The target is a DUF3168 domain-containing protein from Acidipropionibacterium. The site combines its loop from isoleucine to valine, which carries an aspartate and a tryptophan, with neighboring strands and the end of the chain.

Target sequence: MSCDISTLLIHVLPGMVGCPVDTEIPDTRPEGRFLRIVDAGGPGIRDWVLDQVQVTWEASSTISAADADELALHVRDVFSKLSGTQQDGQWICDVTCTRPRWFPDENRIPRYAGSATILMQNI

The starting design, an 88-residue helical minibinder: NHYSPKELLQRYEKILADMEAEKGLKSQFTAKQHLKAFAFSFRANPGVGKAELKARLVKNGMPADFAEKMAELVVSATADELEEAANQ

Modelled complex:
Amino acid sequence: MSCDISTLLIHVLPGMVGCPVDTEIPDTRPEGRFLRIVDAGGPGIRDWVLDQVQVTWEASSTISAADADELALHVRDVFSKLSGTQQDGQWICDVTCTRPRWFPDENRIPRYAGSATILMQNI
Amino acid sequence: NHYSPKELLQRYEKILADMEAEKGLKSQFTAKQHLKAFAFSFRANPGVGKAELKARLVKNGMPADFAEKMAELVVSATADELEEAANQ
């Protein structure tokens, strides 16, 4: 049975990235930094022991594009540090992140997007 | 324990290779990745026995005969031995 990666990440990441993290933007958009986690969908690669899942993430800031960029670089570092750790009783074997891309939202809030490929235990 | 870390890895690799040869079932992950996952699983939940591990592998789609062999091999080792095998 696949782990619910979105639930795990919104629980673990806020303390590591230092800003609110959620799968949806709240009705009242937070001032400053926000990290959105989006499940990439589609079938992952898994076998009897391991499950590879993919998420996309969106690092935004109401302050400035430079602040959103700083958040995106920090998010990438944080994902890298999850490799080889146990979080909420789940083993995270490996995490690989793409280089962030400039991706402003429809309201022109500064935002960078990337993806993470996460190798989880399935046993 | 019966097996050195190198021997444990070799035996695990053989189970995977035999499953591919006999059933056409190939993992896209390495034996080392599997062994490391087992090491961490055993540290998080000590006392998982062969029967429960076999049942989990079968639930995840492994044929019962291979699940038996894999579970027996993995439970024969401590979490530290599994991790050492993964680091060979």

All structures and binding outcomes here are computational predictions, not experimental findings. Each variant is compared with the working design, the best so far. Residues belong to the binder unless marked as the target's.

## Variant 1

What happens with methionine in place of Phe29, valine in place of His34 and tryptophan in place of Leu57?

Predicted binding is far weaker. Originally, Phe29 lies against target Ile45, Arg46, Asp47, Leu50, Gln52 and Leu119, His34 hydrogen-bonds to target Asp47, and Leu57 meets target Trp48. The variant cannot be placed reliably, so its contacts are unknown.

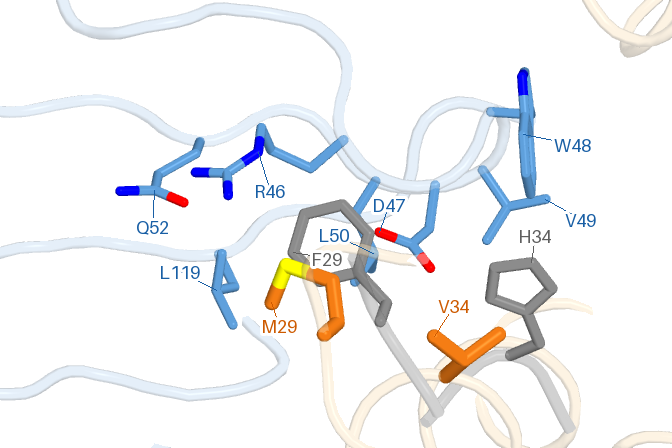
Met29 and Val34 near target Asp47 and Leu50, with old side chains gray, new ones orange and target residues blue. Each close-up shows one of several predicted models, with close polar atoms joined by dashes; some don't hold up in repeat predictions, and the text doesn't count them.

## Variant 2

How about arginine in place of Ala44, lysine in place of Ala51 and methionine in place of Leu53?

The variant ranks about the same and is not kept. Arg44 reaches target Trp91 and the Gly89 backbone, Met53 settles against target Ile123, and Lys51 stays clear. Leu57 leaves target Trp48, perhaps offsetting these gains.

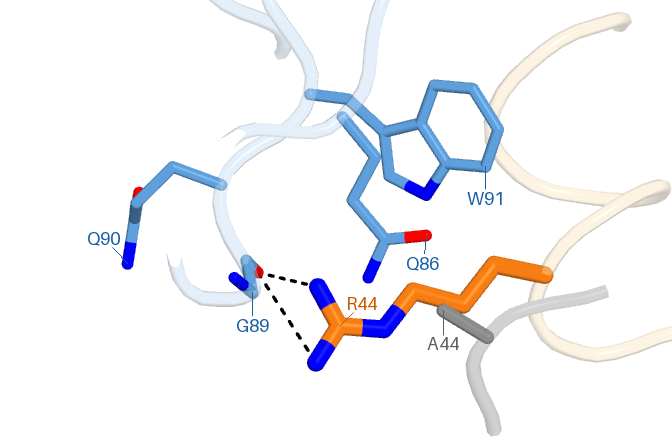
Arginine in place of Ala44, near target Gly89 and Trp91.

## Variant 3

What follows from threonine in place of Lys36 and isoleucine in place of Ala37?

Predicted affinity is essentially unchanged, so the starting design stays. In helix 2, Thr36 gains target Cys93, while Ile37 adds target Trp91, Cys93 and Gln121 to alanine's Leu50 contact. There seems to be room here for a branched side chain.

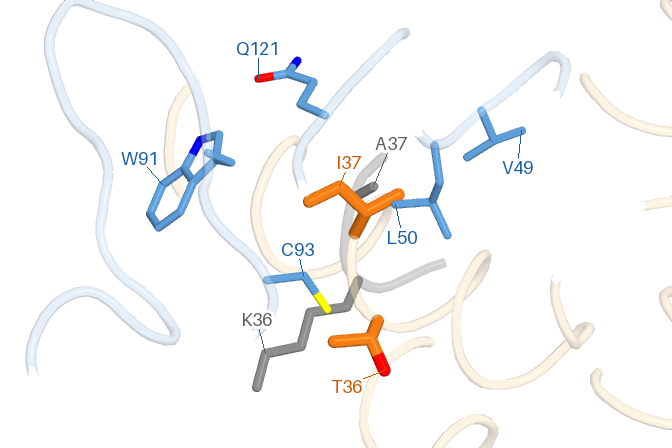
Ile37 and Thr36 near target Leu50, Trp91 and Cys93.

## Variant 4

What about asparagine in place of Ala37, tyrosine in place of Ser41 and valine in place of Met62?

This variant ranks worse. Asn37 hydrogen-bonds to the target's Val49 backbone, Tyr41 rests on target Gln121 and Ile123, and Val62 keeps target Trp48. However, His34 loses target Asp47 and Leu50, which may outweigh the additions.

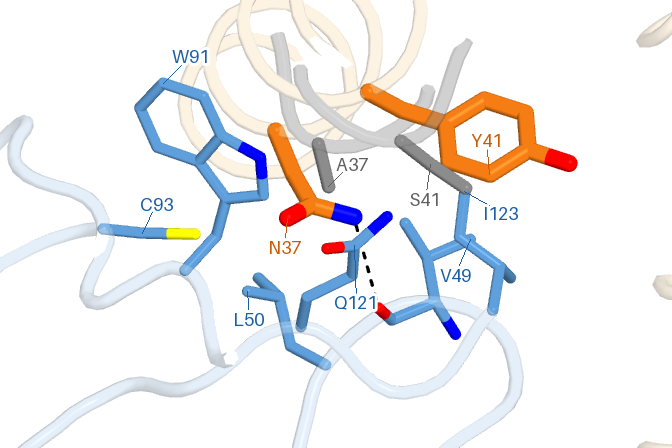
Asn37 and Tyr41 near target Val49, Gln121 and Ile123.

## Variant 5

How does the binder fare with isoleucine in place of Tyr12, valine in place of Ser27 and isoleucine in place of His34?

It scores far below the working design. Nonpolar Val27 and Ile34 cannot supply the two hydrogen bonds their predecessors give target Asp47, plausibly leaving its charge poorly satisfied. Ile12 loses a faint contact with target Val49.

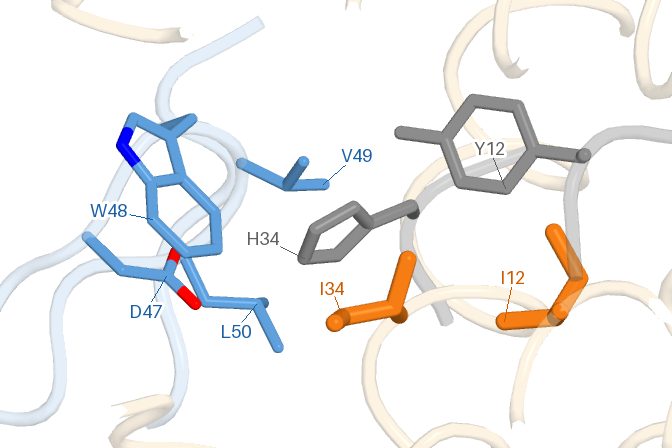
Ile34 and Ile12 near target Asp47 and Val49.

## Variant 6

And isoleucine in place of both Met19 and His34, with tryptophan in place of Phe40?

Predicted affinity is lower. Ile34 retains target Val49 and Leu50 but gives up the bond to Asp47, a possible cause. Ile19 still meets target Trp48, while Trp40 trades target Trp91 for Gly84 and Cys93.

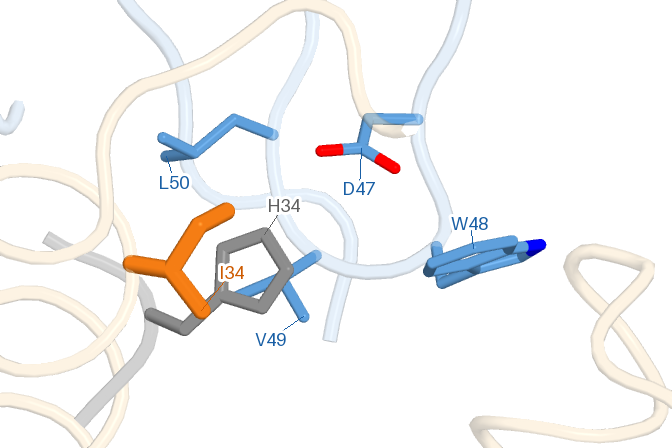
Isoleucine in place of His34, near target Asp47, Val49 and Leu50.

## Variant 7

What does tyrosine in place of both Phe29 and His34 do?

The pair is computed to be unfavorable. Tyr34 still hydrogen-bonds to target Asp47, and Tyr29 adds bonds to the target's Ile45 and Gln52 backbone. Yet Tyr29 loses target Arg46, and Ser27 releases target Asp47. The larger side chains may fit less well.

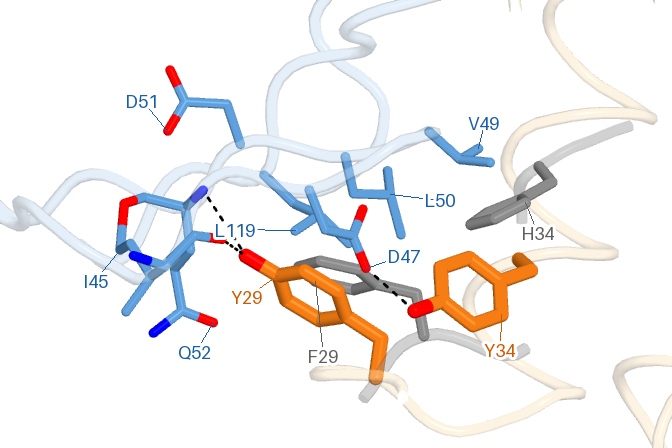
Tyr29 and Tyr34 near target Ile45, Asp47 and Gln52.

## Variant 8

What comes of lysine in place of Gln28 and leucine in place of Ser41?

Predicted binding is stronger, and this becomes the working design. Where glutamine meets only target Ile45, Lys28 also lies along Arg46 and Asp47, bonding to the latter through its backbone. Leu41 covers target Gln121 and Ile123, which serine only grazes. Either gain could compensate for Ser27 releasing target Asp47.

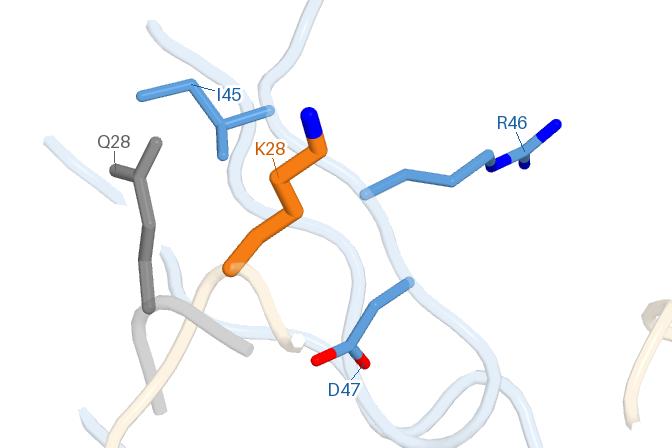
Lysine in place of Gln28, near target Ile45, Arg46 and Asp47.

## Variant 9

What is the effect of glutamate in place of Lys26, arginine in place of Leu57 and aspartate in place of Gly61?

The variant ranks far worse. In helix 3, Arg57 exchanges leucine's greasy contact with target Ile123 for Val49 and a hydrogen bond to Gln121. Both new acids only brush target Trp48, and His34 loses its bond to target Asp47. Charge may suit this largely nonpolar patch poorly.

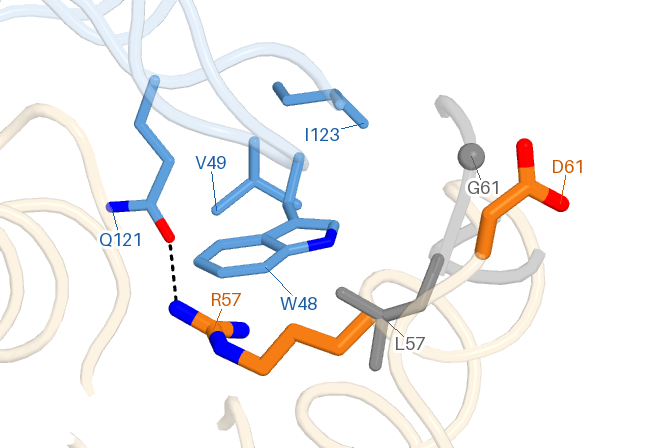
Arg57 and Asp61 near target Trp48, Val49 and Gln121.

## Variant 10

How does tryptophan in place of both Arg56 and Gly61 turn out?

Predicted affinity drops. Trp56 still touches target Ile123 but loses arginine's hydrogen bond to its backbone, at the chain's end. Trp61 hardly engages target Trp48, so the added bulk seems to buy nothing.

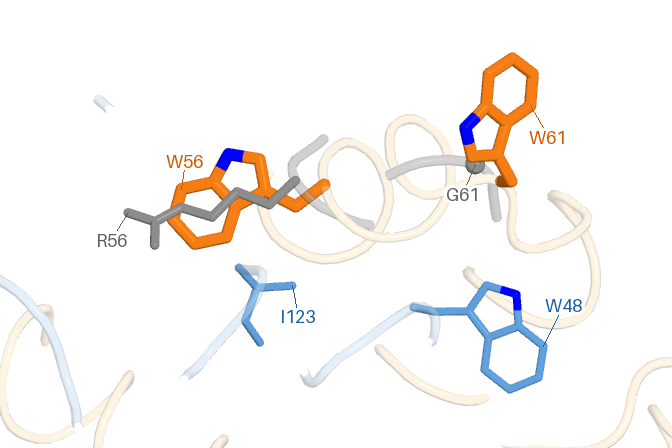
Trp56 and Trp61 near target Trp48 and Ile123.

## Variant 11

What about glutamate in place of Leu53 and asparagine in place of Leu57?

This scores below the working design. Both leucines rest on target Ile123, whereas their polar replacements only skim the target. Lost hydrophobic packing is a likely explanation.

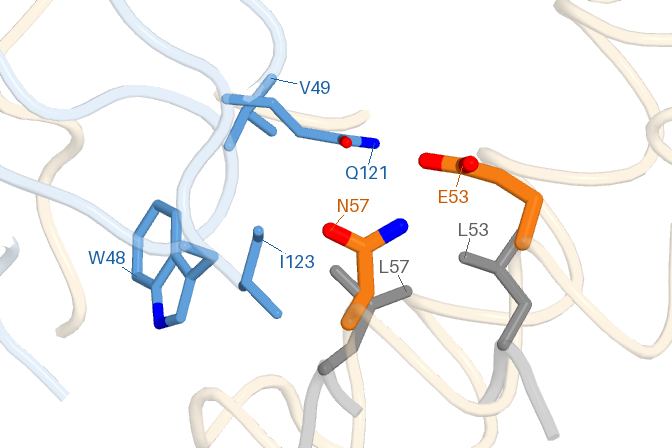
Asn57 and Glu53 near target Val49, Gln121 and Ile123.

## Variant 12

What results from leucine in place of Lys26, aspartate in place of Ser27 and tryptophan in place of His34?

The set is computed to be highly unfavorable. Trp34 keeps the bond to target Asp47 and touches more of that loop, but Lys28 loses its backbone bond. Asp27 slips off target Trp48 and may repel Asp47. Leu26 remains peripheral.

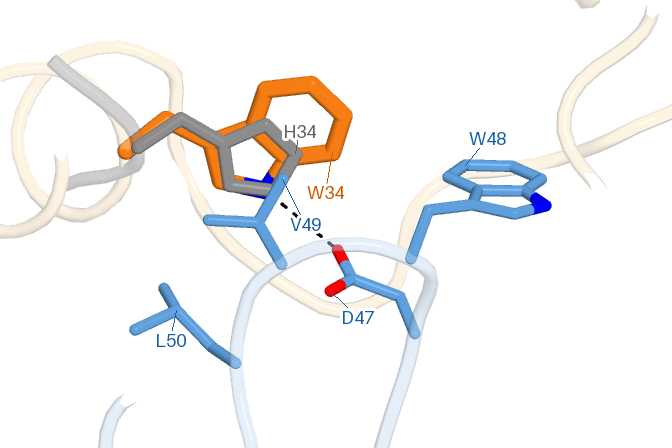
Tryptophan in place of His34, near target Asp47 and Trp48.

## Variant 13

How about phenylalanine in place of Leu25, glutamine in place of His34 and lysine in place of Met62?

Predicted binding is much weaker. Gln34 preserves the bond to target Asp47 but loses Leu50, suggesting that histidine's shape matters too. Phe25 adds a contact with target Asp47. Lys62 still meets target Trp48, though its charge may be costly there.

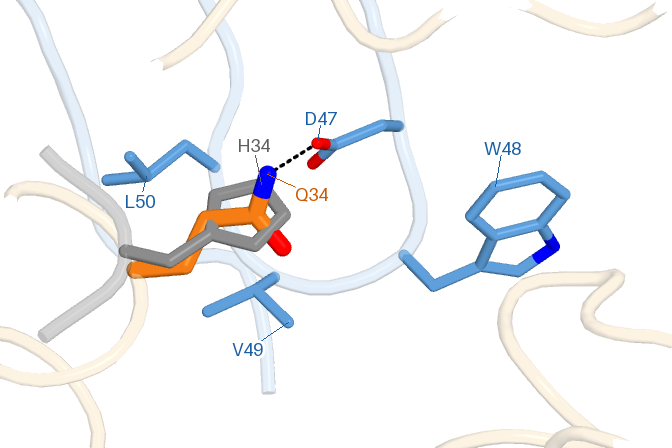
Glutamine in place of His34, near target Asp47, Val49 and Leu50.

## Variant 14

What happens with lysine in place of Leu25, threonine in place of Ala37 and asparagine in place of Phe40?

The variant ranks better and is carried forward. Thr37 extends alanine's contact with target Leu50 to Val49, Trp91 and Gln121. Asn40 gives up target Gly84 and Cys93, keeps Trp91 and bonds to Gln86 through its backbone. Lys25 retains target Trp48. Helix 2 may sit more snugly, though no mutation can be credited alone.

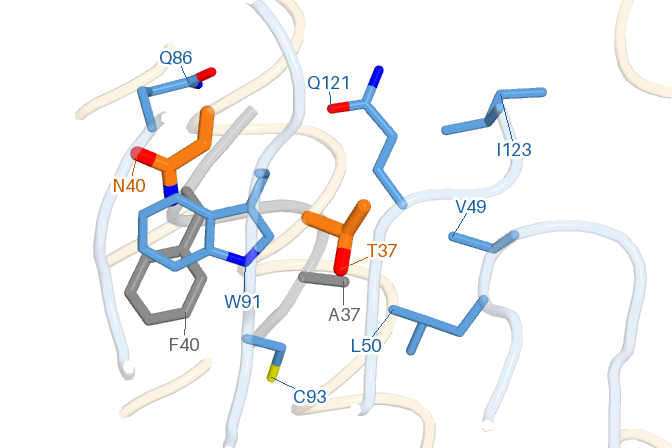
Thr37 and Asn40 near target Leu50, Gln86 and Trp91.

## Variant 15

What follows from leucine in place of Tyr12, isoleucine in place of Phe38 and valine in place of Leu57?

Predicted affinity is far lower. Leu12 and Ile38 lose touch with target Val49, and Val57 scarcely reaches target Ile123. All three remain hydrophobic but are smaller, probably leaving gaps.

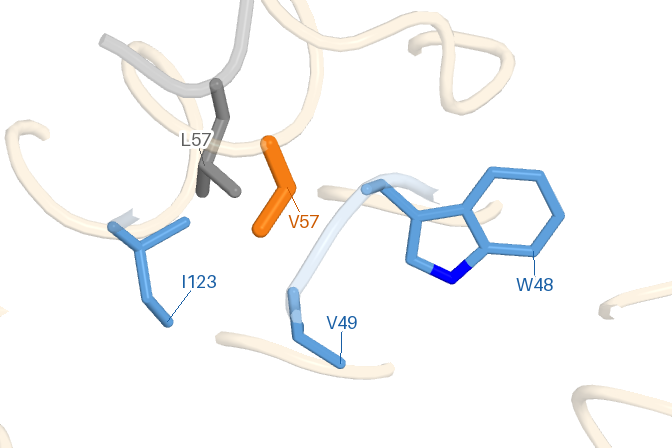
Valine in place of Leu57, near target Trp48, Val49 and Ile123.

## Variant 16

And lysine in place of Glu13, aspartate in place of Leu16 and serine in place of Ala44?

This scores above the working design and replaces it. Lys13 stays off the target, while Asp16 and Ser44 remain marginal, so their contacts do not explain the result. Elsewhere, Ser27 gains a hydrogen bond to target Trp48, and Gln33 gains one to target Asp94.

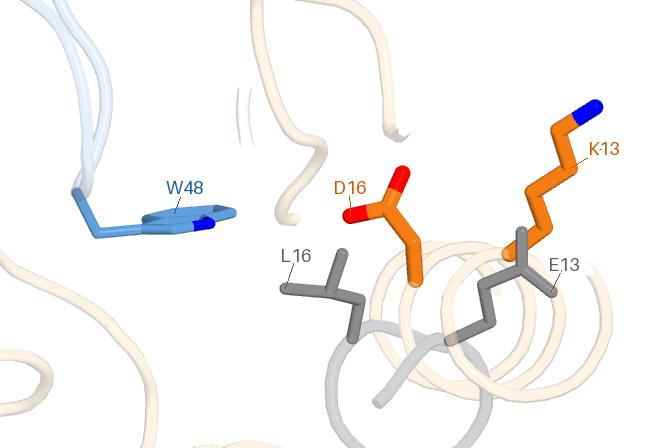
Asp16 and Lys13 with target Trp48.

## What the target wants

The best design is variant 16, which also carries the mutations of variants 8 and 14. It ranks far better than the start, with a confidently predicted interface.

Final sequence: NHYSPKELLQRYKKIDADMEAEKGKKSKFTAKQHLKTFANLFRSNPGVGKAELKARLVKNGMPADFAEKMAELVVSATADELEEAANQ

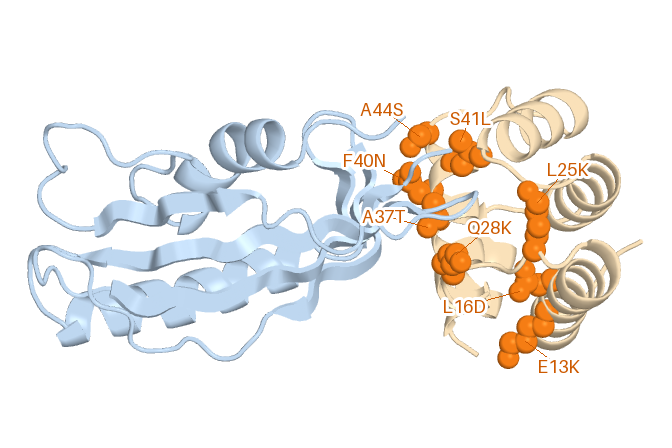
The final complex, with the target pale blue, the binder pale orange and side chains that differ from the start as orange spheres.

The predictions favor a binder that wraps the target's Ile45 to Val49 loop. Phe29 spreads its ring across the loop and adjacent strands, Lys28 lies alongside, and His34 offers target Asp47 a compact hydrogen-bonding ring. Met19, Lys25, Ser27, Asn60 and Met62 surround target Trp48, and Phe38 covers target Val49.

Along the strands, the favored design has a small branched threonine at 37 and polar groups at 33, 36 and 40, with Lys36 forming a salt bridge to target Asp94. Target Ile123 appears to want leucine-like side chains at 41, 53 and 57, with Arg56 nearby.

The predictions argue against replacing Phe29, His34 or Leu57: every such variant ranks worse, although each carries other mutations too. They also discourage polar or shortened side chains in the hydrophobic cluster around target Val49 and Ile123, and bulk added merely to make more contacts.